# Editing a minibinder against a bacterial HIT family protein

The binder covered a surface of a bacterial HIT family protein formed by strands, adjoining loops and flanking helices, where hydrophobic side chains lay among polar and charged ones. All structures and effects on binding described here came from calculation rather than experiment.

Target sequence: MSRQAKELMIHEDEMFSLEQSATCPIPGYLILRLKGPEASQAQLPKKTAQLLGVMLNRVAGAIEQAVKPERVYVLSFCEIEPRLHFHLFPRTAWLLKEYFKANDCANDPVNGPMLFEWARSAFGPGSQMPQGTPDLETACGIMRDILK

Starting binder, 89 residues: QSEKLRQKLIKALKELMKLIEEILEVTKDERVKKFARASLKKLERIREKLLSKPGLSESEMKRQMMWVAANKADLEELLVRVERERKES

Each variant was compared with the template, the best design up to that point. Residues belong to the binder unless identified as the target's.

## Variant 1: I20K, S39T, L78R

I20K in helix 1 and L78R in helix 3 replaced hydrophobic residues with positive ones, alongside S39T in helix 2. The starting design had no reliable pose from which to read contacts. Predicted affinity fell. The variant also lacked a reliable pose, leaving the cause unclear.

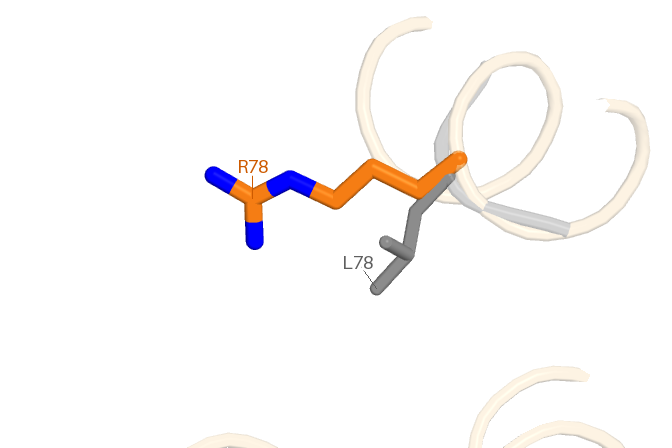
L78R, with the old binder overlaid on the new pose and no target residue near enough to draw (close-ups show old side chains in gray, new ones in orange and target residues in blue). In every panel, a dashed line is a polar contact in that particular model; only those that persist from model to model count as bonds in the text.

## Variant 2: A73W, E76D, L78Y

A73W and L78Y introduced aromatic rings into helix 3, and E76D shortened an acid there; the original contacts were again unknown. This was a poorer predicted binder. Its placement remained uncertain, so contacts offered no explanation.

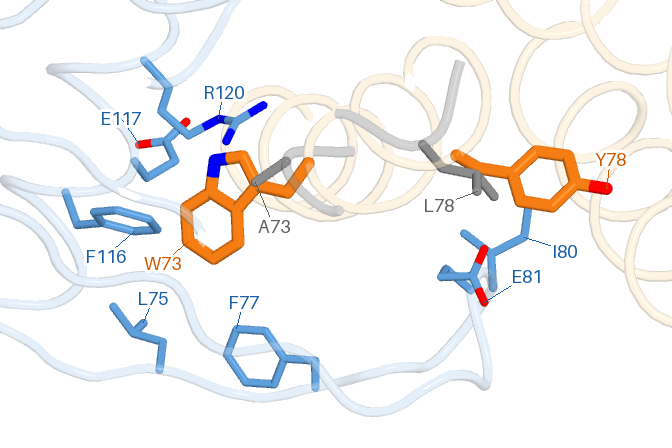
A73W and L78Y near the target's F77, I80, E81, F116 and R120.

## Variant 3: V32I

V32I added one carbon to a helix 2 side chain with no assignable partner. The edit was predicted to improve binding and entered the template. A credible pose emerged, with I32 against the target's E81, suggesting that the longer side chain helped seat the helix.

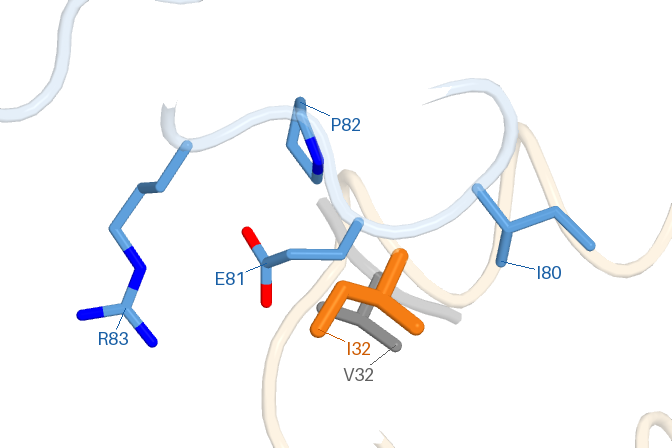
V32I beside the target's I80, E81, P82 and R83.

## Variant 4: L78T

L78T placed a small polar residue in helix 3, where leucine had rested on the target's E81. It was expected to hurt, and the pose became uncertain. Arginine and tyrosine here had also appeared in poorer variants; leucine may have supported the helix or its packing better.

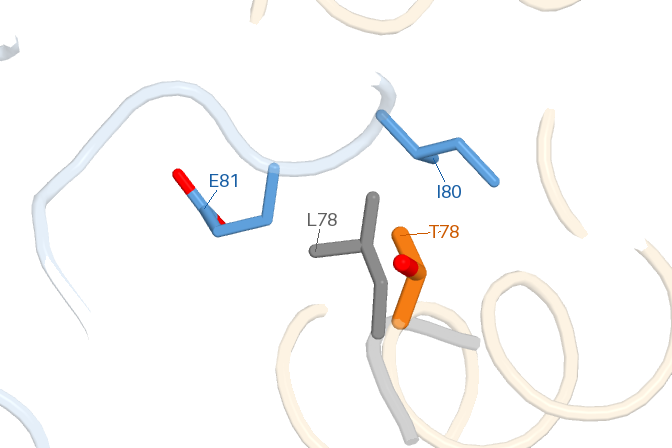
L78T near the target's I80 and E81.

## Variant 5: D74H, V80L

D74H and V80L both lay in helix 3. D74 had hydrogen-bonded to the target's H85, H87 and C78 backbone, while V80 touched the target's A22. Predicted affinity fell sharply, and no dependable pose remained. Either larger side chain might have crowded the interface, but their effects were not separated.

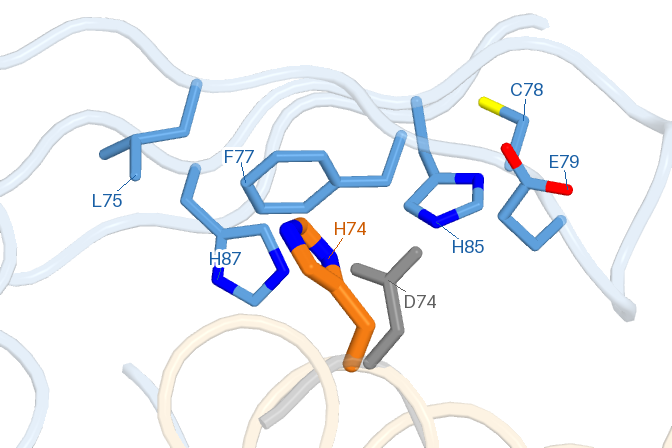
D74H, overlaid on the earlier pose, near the target's C78, H85 and H87.

## Variant 6: F35N, A70E

F35N replaced a helix 2 ring lying against the target's I80 and P82, and A70E lengthened a helix 3 residue touching the target's F77. The result was a far better predicted binder and became the template. N35 still touched the target's I80 and now hydrogen-bonded to its backbone, while E70 retained the alanine's partner. Satisfying an exposed loop backbone plausibly helped, although neither edit was tried alone.

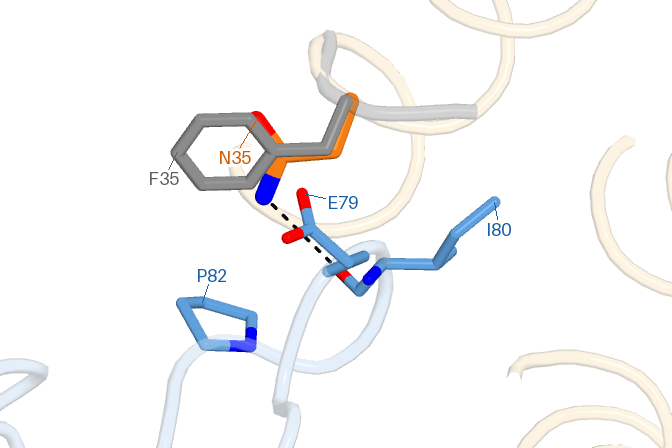
F35N beside the target's E79, I80 and P82.

## Variant 7: M17I, I32V, N35G

M17I changed a helix 1 residue with no lasting target contact. I32V shortened the side chain on the target's E81, and N35G removed the one bonded to the target's I80. Together they were predicted to impair binding. V32 kept its contact, but G35 only grazed the loop, and R81 lost a salt bridge to the target's E81. The missing backbone hydrogen bond and glycine's weak helix preference were likely contributors.

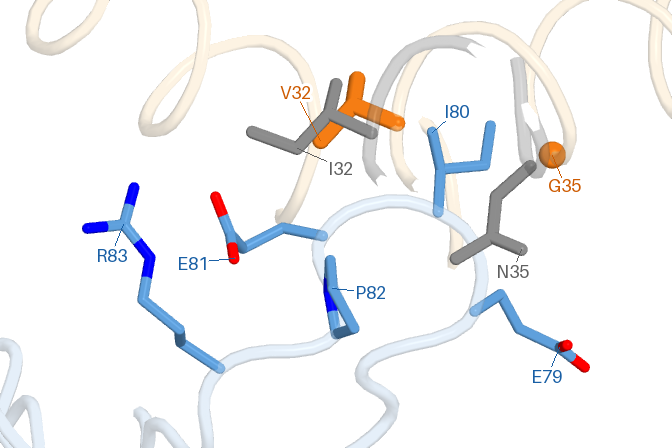
I32V and N35G along the target's loop from E79 to R83.

## Variant 8: D74S, E76P, R81L

In helix 3, D74S removed the acid bonded to the target's histidines, and E76P removed a salt bridge partner of the target's R120. R81L replaced an arginine paired with the target's E81 but close to its positive R33 and R83. The combination was expected to hurt severely and gave no trustworthy pose. A mid-helix proline, unable to donate a backbone hydrogen bond, was one plausible cause.

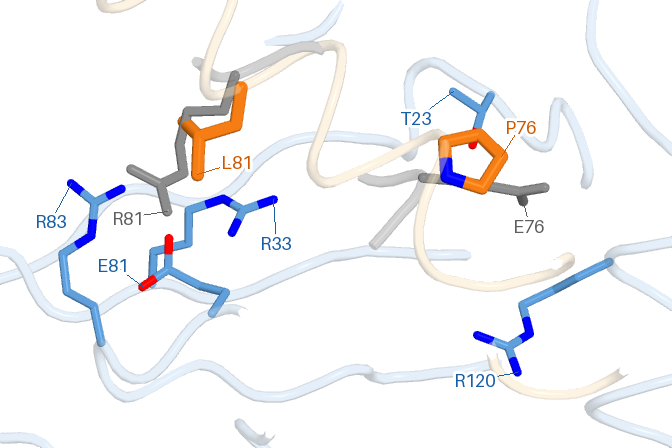
R81L and E76P near the target's T23, R33, E81 and R120.

## Variant 9: A12M, N71T, R81L

R81L recurred, now with A12M at a helix 1 position lacking steady contacts and N71T at a helix 3 position touching the target's E79. Predicted affinity rose, and all three were carried forward. M12 brushed the target's E117, T71 met its I80, and L81 packed on its R33. Relief of repulsion between arginines may have outweighed the lost salt bridge. R81L alone therefore seemed unlikely to explain variant 8.

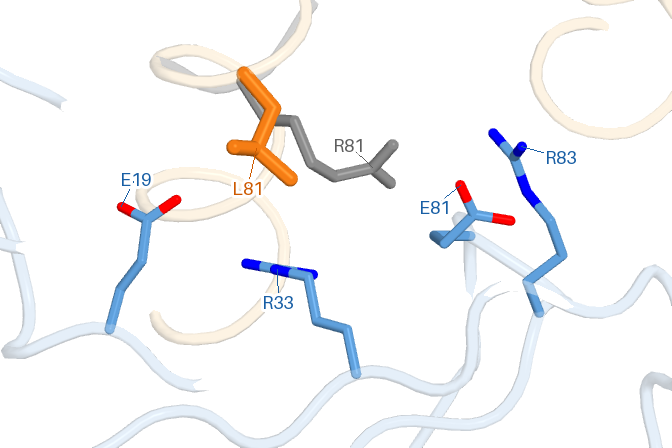
R81L among the target's E19, R33, E81 and R83.

## Variant 10: D29E, A36V, A73D

D29E lengthened a loop residue that grazed the target's R83, and A36V enlarged a helix 2 residue that grazed its I80. A73D added charge where alanine had nestled against the target's F116 and R120. This was a much poorer predicted binder, with no reliable pose. Burying an acid against an aromatic ring could have been costly, as could crowding from the valine.

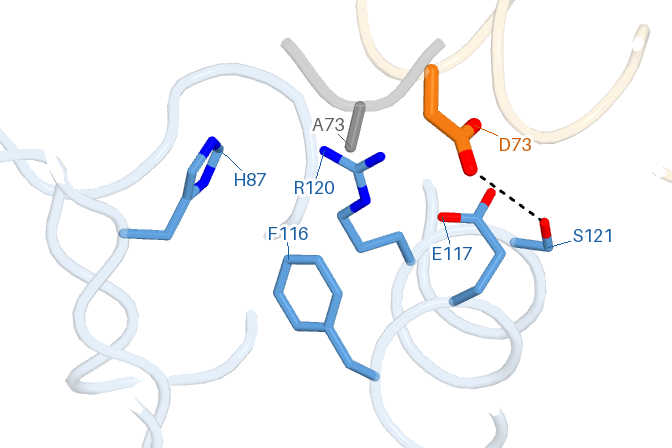
A73D near the target's H87, F116, E117 and R120.

## Variant 11: Q1S, K62N, M65I

Q1S at the N terminus and K62N and M65I in helix 3 altered residues that had no persistent target contacts. The set was expected to help and joined the template. N62 hydrogen-bonded to the target's N111, while I65 and K8 packed on its M114; S1 remained unengaged. The gain probably reflected fuller coverage of this edge of the site.

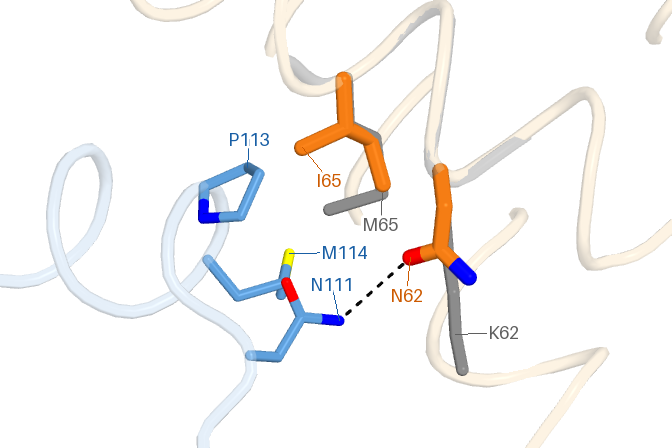
M65I and K62N by the target's N111, P113 and M114, with the old binder overlaid on the new pose.

## Variant 12: R31K, L75A, R84Q

R31K changed a helix 2 arginine lying on the target's P82, near its like-charged R83. In helix 3, L75A trimmed a contact with the target's I80, and R84Q replaced a residue engaging its Q4, A5 and E19. Predicted affinity was essentially unchanged, and the template stood. K31 formed a salt bridge with the target's E38, perhaps offsetting the faint contacts left at A75 and Q84.

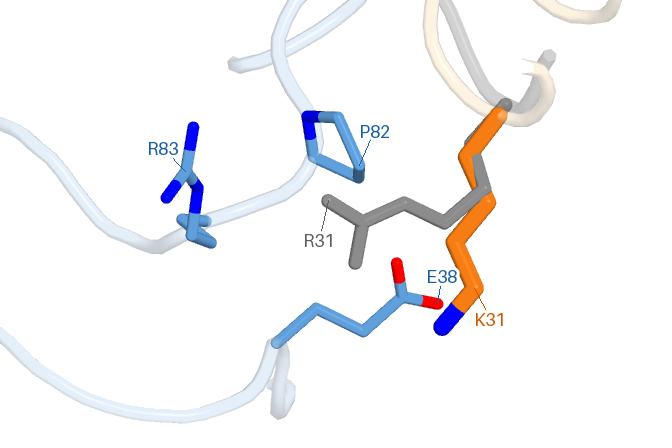
R31K near the target's E38, P82 and R83.

## Variant 13: R31K, A69S, E88A

R31K was paired with two helix 3 edits: A69S, where alanine touched the target's E117, and E88A, where glutamate hydrogen-bonded to the backbone of the target's S2. These were predicted to impair binding. K31 again reached the target's E38 and S69 kept its contact, but A88 disengaged and N62 lost its hydrogen bond. Weaker anchoring at both ends of helix 3 may have been responsible.

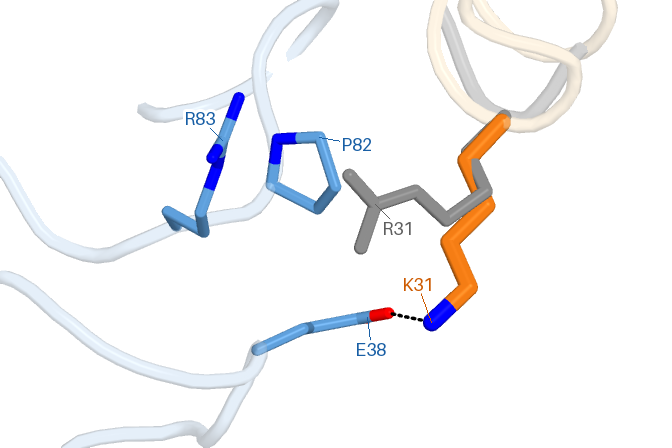
R31K with the target's E38, P82 and R83.

## Variant 14: L9F, E48K, M66P

L9F in helix 1 and E48K in helix 2 changed residues without stable target contacts. M66P replaced a helix 3 methionine resting on the target's F77 and P113. The variant was a better predicted binder and became the template. P66 kept both partners, while F9 and K48 gained none. Elsewhere, K8 traded a salt bridge with the target's E117 for a hydrogen bond to its N103, M12 reached its M114, and E70 its H87. A subtle repositioning may have helped, but the contacts singled out no edit.

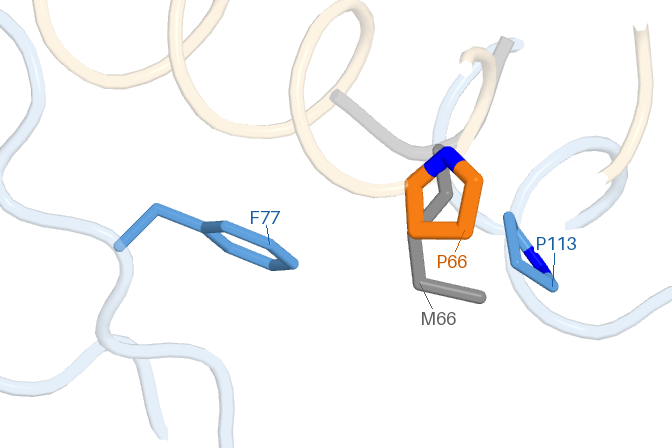
M66P against the target's F77 and P113.

## Variant 15: A73R, E77G

A73R enlarged the alanine against the target's F116 and R120. E77G stripped out a helix 3 side chain that hydrogen-bonded to the target's S21, T23 and A22 backbone and formed a salt bridge with its R120. Predicted affinity fell steeply, and the pose became unreliable. Losing this network while bringing two arginines together offered a likely explanation.

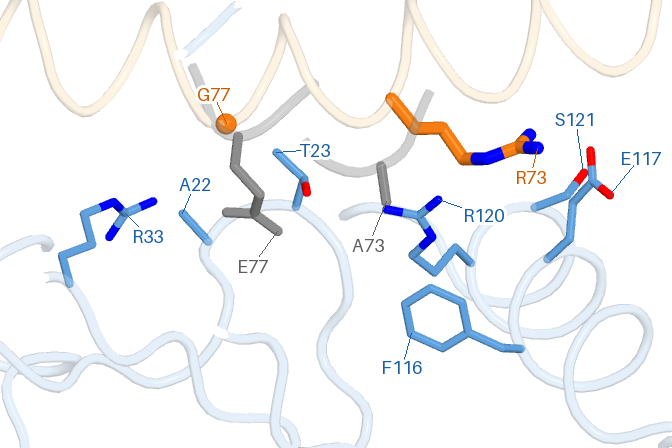
E77G and A73R near the target's A22, T23, F116 and R120.

## Variant 16: D29E, D74I

D29E again lengthened the loop acid grazing the target's R83, while D74I replaced the aspartate bonded to its H85 and H87. The pair was expected to make little difference and was not kept. E29 made no steady contact. I74 packed on both histidines, and E70 took over hydrogen bonding to them. This apparent compensation suggested that D74 was replaceable in this template.

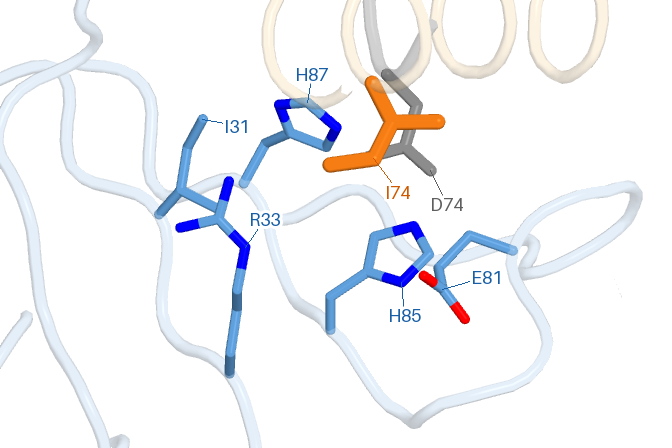
D74I near the target's I31, R33, H85 and H87.

## What the target wanted from a binder

Variant 14 was the best design overall, a far better predicted binder than the start, with a confidently modelled interface.

Final sequence: SSEKLRQKFIKMLKELMKLIEEILEVTKDERIKKNARASLKKLERIRKKLLSKPGLSESEMNRQIPWVAETKADLEELLVLVERERKES

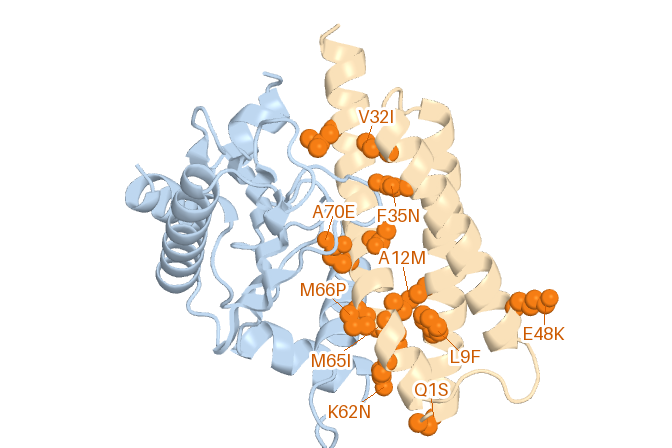
The final complex, with the target in pale blue, the binder in pale orange and side chains differing from the start as orange spheres.

Helix 3 carried most of the interface. The predictions favored acids at 76 and 77 facing the target's R120 and T23, a small residue at 73 against its F116, and an acid at 70 or 74 able to hydrogen-bond to its H85 and H87. The favored designs covered the target's F77, P113 and M114 with nonpolar residues such as M12, I65 and P66, and had neutral L81 beside its R33. N62, R84 and E88 supplied polar anchors at the helix ends. On helix 2, the predictions favored isoleucine at 32 and asparagine at 35, along the target's I80–E81 loop.

Replacing L78 was disfavored, although it made no steady target contact in the final model. Bulk or charge at 73, proline at 76 and glycine at 35 or 77 also appeared best avoided, though each was tried only alongside other edits.